# Mutations in an antibody Fv designed against a Flavobacteriia ABM domain-containing protein

Target, an ABM domain-containing protein from Flavobacteriia: MFVRIVKMSFQPEKIEEFLNNFNSKKEFIRNSPGCRLLELYRDKTNPDIFFTYSYWDTEQDLENYRSSDLFKGVWAQTKALFNAKPLAWSVDKVDSLK

Starting Fv, numbered sequentially along each chain: VH: EVQLQQSGAEIVRSGASVKLSCAASGFTDGNFFAHWVKQRPEQGLEWIGWIFLSYGFTAYAPKFQGKATMTADTSSNTAYLQLSRLTSEDTAVYFCNGRVYLPGGGILDYWGQGTTLTVSS VL: DVLMTQTPLSLPVSLGDQASISCRSSQSLVDSEGENYLEWYLQKPGQSPKLLIYKASNRYSGVPDRFSGSGSGTDFTLKISRVEAEDLGVYYCFQRMHSNRTFGGGTKLEIK

Nothing was measured in the laboratory: all structures were predicted, and each effect was judged from the computed interface.

## VH H35->Y, S54->G and F57->H with VL Y37->S

VH H35 and S54 had hydrogen-bonded to target E16 and N23, respectively. VH F57 had rested against target L19, R42 and F50, and VL Y37 against target E13. Computed scoring placed this mutant far below the starting design. No reliable binding geometry emerged, and no single mutation could be blamed.

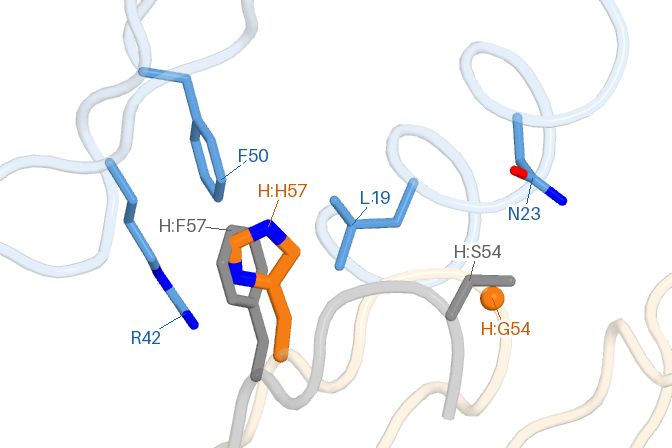
VH F57->H and S54->G, with old side chains in gray, new ones in orange, and target L19, N23, R42 and F50 in blue. Only one of the repeated predictions is pictured each time, with dashes for its possible hydrogen bonds; only those that persist from model to model count as bonds in the text.

## VH F52->Y and S54->D with VL R96->Q and R101->H

VH F52 had covered target L19, N20 and N23, and VH S54 had bonded to that same N23. Both VL arginines had formed salt bridges with target E16. The main finding was that these mutations greatly weakened the predicted interaction. The complex could not be modelled with confidence, although depriving a glutamate of its positive partners was a plausible cause.

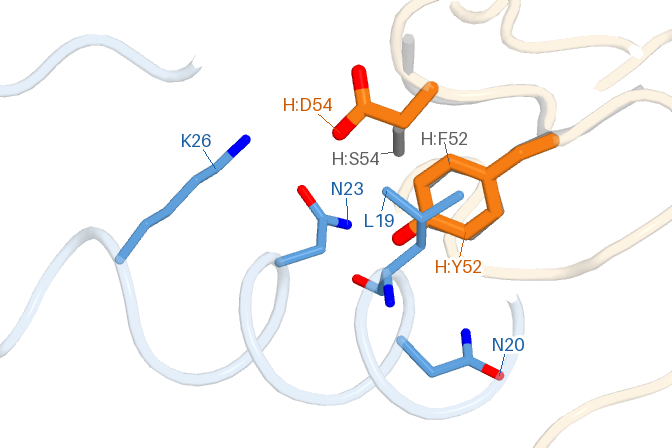
VH F52->Y and S54->D, superimposed on the earlier pose, beside target L19, N20, N23 and K26.

## VH F52->N with VL R101->K

These mutations replaced the VH ring lying on target L19, N20 and N23 and a VL arginine paired with target E16. Against the target, this form was predicted to perform far worse than the starting design. Its placement was uncertain. Since lysine kept the charge, the ring or arginine's particular geometry probably mattered.

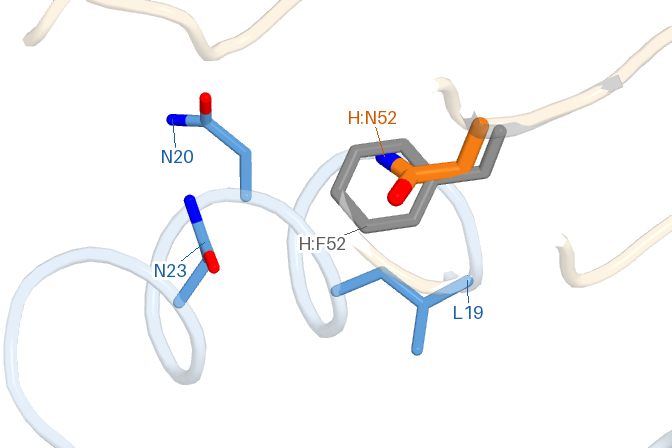
VH F52->N beside target L19, N20 and N23.

## VH N31->A

VH N31 had hydrogen-bonded to target N20 and N23. Computed scoring put the alanine mutant about level with the starting design, which was retained. Alanine only grazed those residues, while VH W50 and Y55 gained contacts with target I15 and F22, respectively. The asparagine's bonds therefore seemed dispensable or readily compensated.

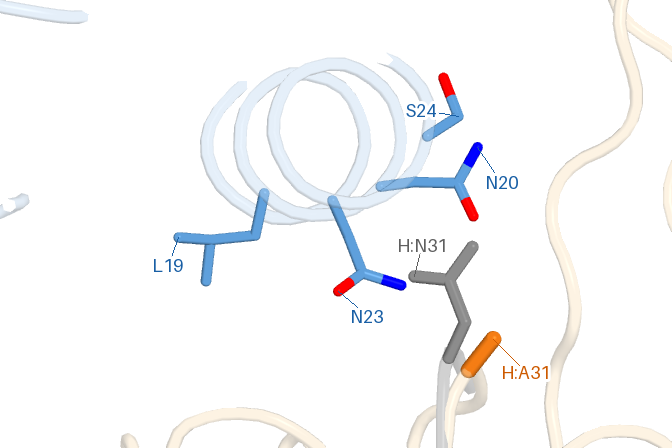
VH N31->A beside target L19, N20, N23 and S24.

## VH N31->M and F33->N

Alongside the bonds from VH N31 to target N20 and N23, VH F33 had pressed against target E16, L19 and N20. The key point was that this pair sharply weakened the predicted interaction. No dependable pose resulted. The tolerance of alanine at VH 31 cast suspicion on the lost ring, though methionine might also have been too bulky.

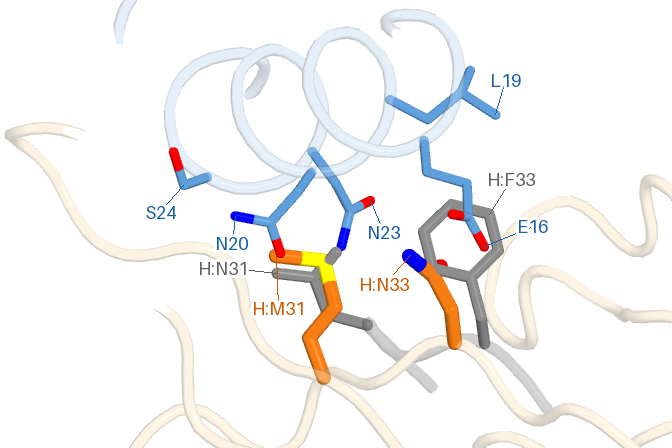
VH N31->M and F33->N beside target E16, L19, N20 and N23.

## VH F33->L and Y55->F

VH F33 had touched target E16, L19 and N20, while VH Y55 had met target L19, N23 and L40, hydrogen-bonding to the asparagine. Against the target, this form was predicted to perform worse than the starting design. VH L33 reached only target E16, whereas VH F55 lay along target L19, F22, N23 and K26. The leucine's reduced coverage or the missing hydroxyl could have been responsible.

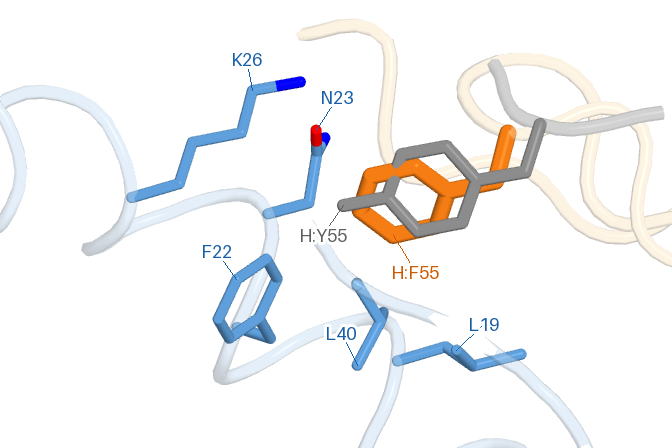
VH Y55->F beside target L19, F22, N23, K26 and L40.

## VH F32->Q and S54->N with VL M97->R and S99->Y

VH F32 had skimmed target N20, VH S54 had bonded to target N23, and VL M97 had touched target E13. VL S99 had no consistent partner. Computed scoring placed the mutant below the starting design. VH N54 kept the bond, VL R97 formed a salt bridge with target E13, and VL Y99 reached target P47. However, VH N31, Q32 and F33 lost interactions with target N20, which may have outweighed these gains.

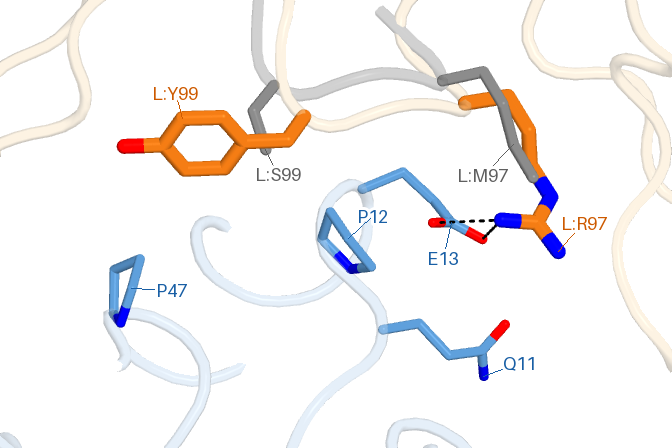
VL M97->R and S99->Y beside target Q11, P12, E13 and P47.

## VL S99->V

VL S99 had made no lasting contact with the target. What mattered about valine here was that it left the predicted interaction essentially unchanged, and it was not carried forward. It touched target P12, but this apparently peripheral contact seemed to add little.

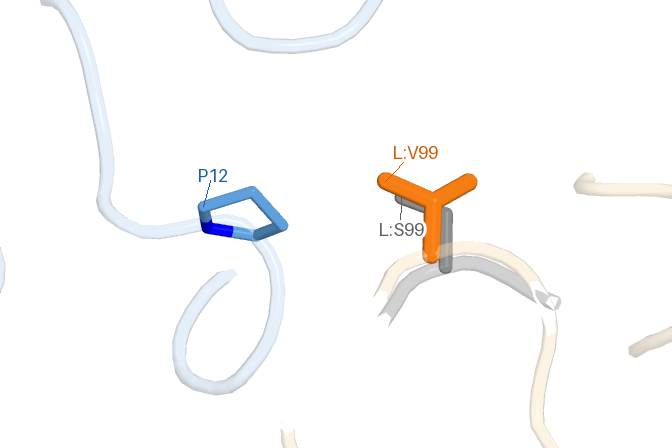
VL S99->V beside target P12.

## VH N31->I and V100->P

VH N31 had bonded to target N20 and N23, and VH V100 had brushed target N20. Against the target, this form was predicted to perform far worse than the starting design. No trustworthy complex was obtained. Proline may have distorted CDR-H3, or the branched isoleucine may have crowded the target helix.

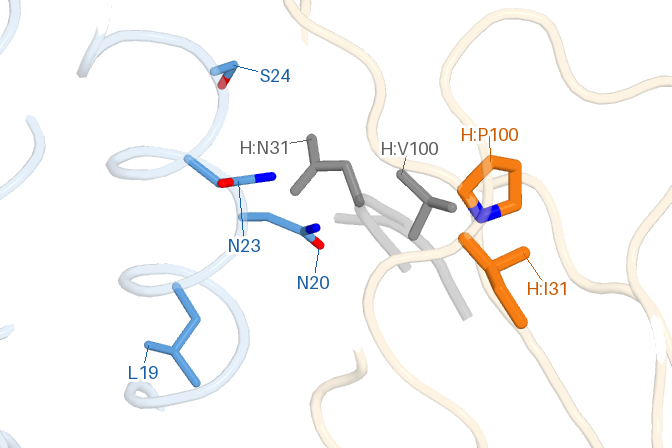
VH N31->I and V100->P, superimposed on the earlier pose, beside target L19, N20, N23 and S24.

## VL S32->K

VL S32 had scarcely reached target Q11. Computed scoring placed the lysine mutant above the starting design, making it the best design so far. VL K32 hydrogen-bonded to the backbone of target F82, suggesting that its length gave access to a partner beyond serine's range.

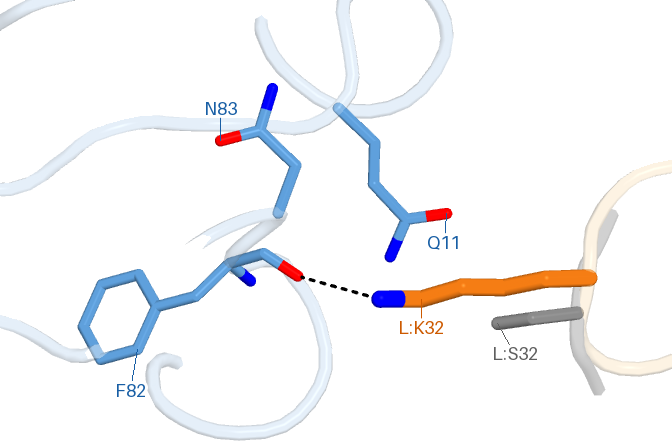
VL S32->K beside target Q11, F82 and N83.

## VH F52->Y

VH F52 had lain across target L19, N20 and N23. The point to note was that adding a hydroxyl weakened the predicted interaction, so phenylalanine stayed. Tyrosine bonded to target N23 but left target N20, and VH S54 and the VH N31 backbone lost hydrogen bonds. The hydroxyl probably disturbed a close fit.

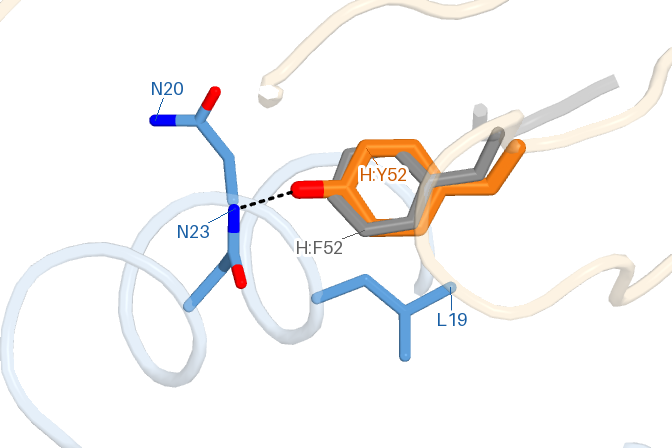
VH F52->Y beside target L19, N20 and N23.

## VL D31->N and Y37->L

VL D31 had paired with target K14 but sat near the like-charged target E13, which VL Y37 also touched. Against the target, this form was predicted to perform better than the best design so far, and both mutations were kept. VL N31 made only light contacts, VL L37 still met target E13, and VL E35 replaced VL E33 as the salt-bridge partner of target K14. Relief of charge repulsion was a likely benefit, although neither mutation was tested alone.

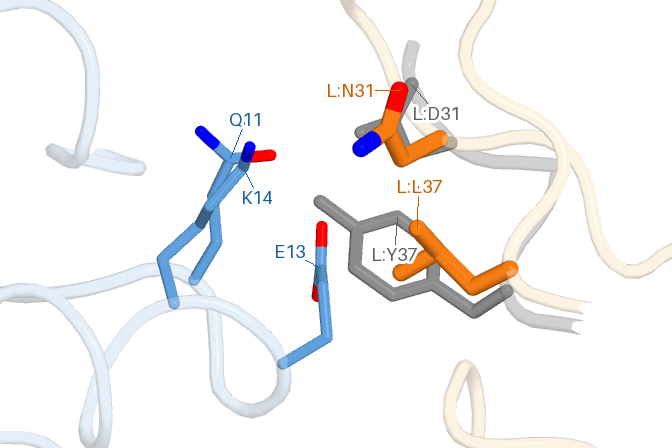
VL D31->N and Y37->L beside target Q11, E13 and K14.

## VH Y55->F and F57->I

VH Y55 had touched target L19 and bonded to target N23, while VH F57 had spanned target L19, R42 and F50. Computed scoring placed the pair above the best design so far, and both were adopted. VH F55 lost the bond but added target F22, and VH I57 retained only target R42. Better nonpolar packing at VH 55 may have helped, which would implicate VH F33->L in the earlier decline.

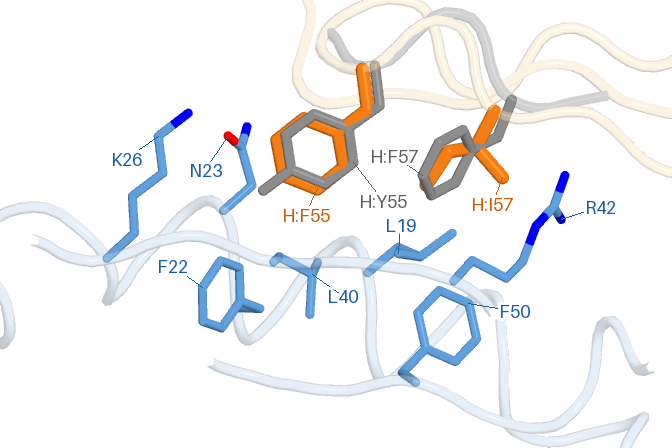
VH Y55->F and F57->I beside target L19, F22, N23, R42 and F50.

## VH I57->L and V100->S with VL E33->N and M97->L

VH I57 had contacted target R42, and VH V100 had grazed target N20. VL E33 had bonded to target Q11 near the acidic target E13, on which VL M97 rested. The central result was that these mutations strengthened the predicted interaction, and all were carried forward. VH L57 recovered target L19 and F50, while the other replacements kept their partners. VL N31 gained a hydrogen bond to target E13, and VL K32 bonded to target Q11 and N83. Leucine's shape plausibly suited the patch at VH 57 better, but its contribution was not isolated.

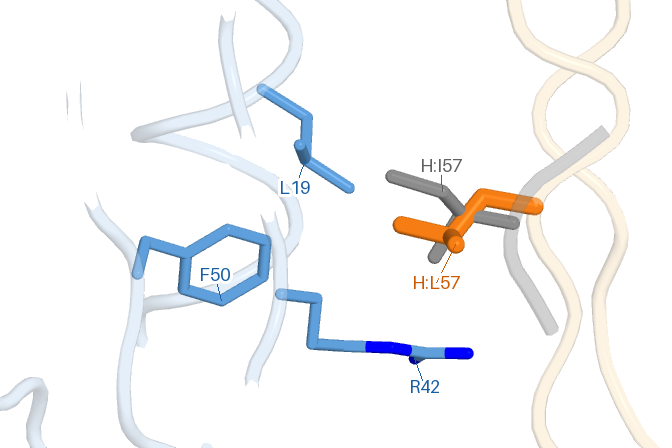
VH I57->L beside target L19, R42 and F50.

## VL N33->E and L97->M

Before these reversions, VL N33 had bonded to target Q11 and VL L97 had touched target E13. Against the target, this form was predicted to perform on a par with the best design so far, which remained in place. Both contacts persisted, although negative charge returned near target E13. The preceding gain thus probably came mainly from the VH mutations.

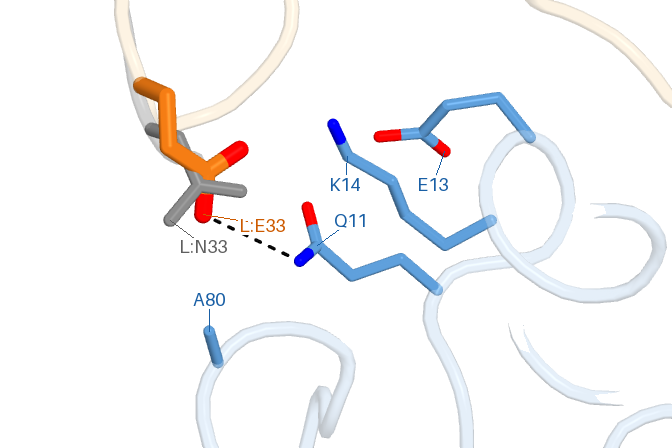
VL N33->E beside target Q11, E13, K14 and A80.

## VL R101->H

VL R101 had formed a salt bridge with target E16. The essential observation was that histidine weakened the predicted interaction, so arginine was retained. Shorter and mostly uncharged, histidine hardly reached the glutamate, and a new hydrogen bond from VH W50 apparently did not compensate.

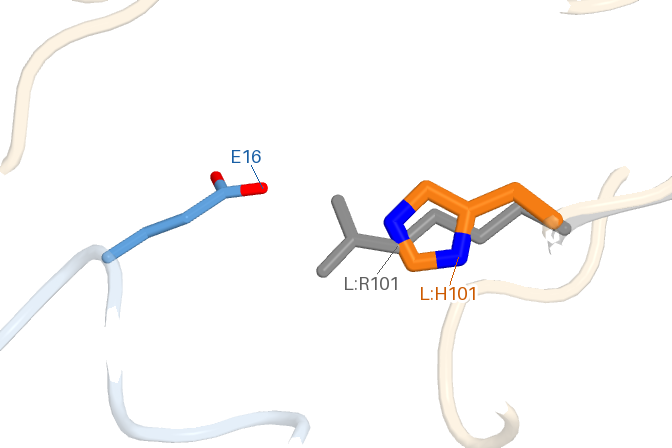
VL R101->H beside target E16.

## The resulting design and the target's preferences

The overall best design carried VH Y55->F, F57->L and V100->S with VL D31->N, S32->K, E33->N, Y37->L and M97->L. Its predicted interface ranked far above that of the starting design.

Final Fv: VH: EVQLQQSGAEIVRSGASVKLSCAASGFTDGNFFAHWVKQRPEQGLEWIGWIFLSFGLTAYAPKFQGKATMTADTSSNTAYLQLSRLTSEDTAVYFCNGRSYLPGGGILDYWGQGTTLTVSS VL: DVLMTQTPLSLPVSLGDQASISCRSSQSLVNKNGENLLEWYLQKPGQSPKLLIYKASNRYSGVPDRFSGSGSGTDFTLKISRVEAEDLGVYYCFQRLHSNRTFGGGTKLEIK

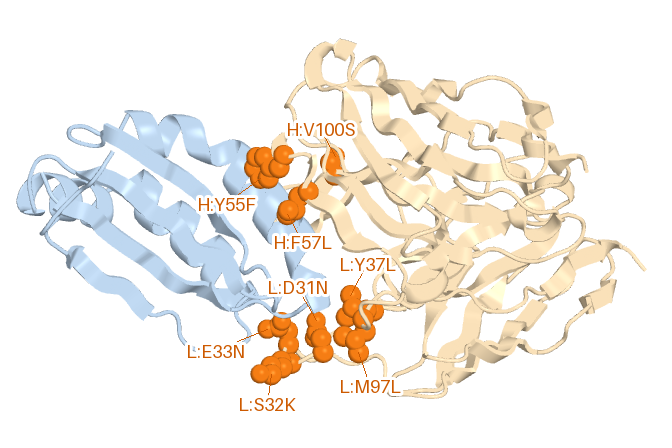
The final complex, with the target in pale blue, the binder in pale orange and side chains differing from the start as orange spheres.

The predictions favored surrounding target E16 with arginines at VL 96 and 101 and hydrogen-bond donors at VH 35 and 101, though only VL R101 was tested alone. Around target L19 they favored nonpolar side chains: phenylalanines at VH 33, 52 and 55 and leucine at VH 57, beside the unchanged VH W50. In CDR-L1 they preferred a long donor at VL 32, and a neutral amide at VL 31 together with leucine at VL 37.

Alanine at VH 31 and valine at VL 99 were tolerated. The predictions disfavored tyrosine at VH 52, histidine at VL 101, and combinations that removed the ring at VH 33 or 52 or put a large nonpolar residue at VH 31.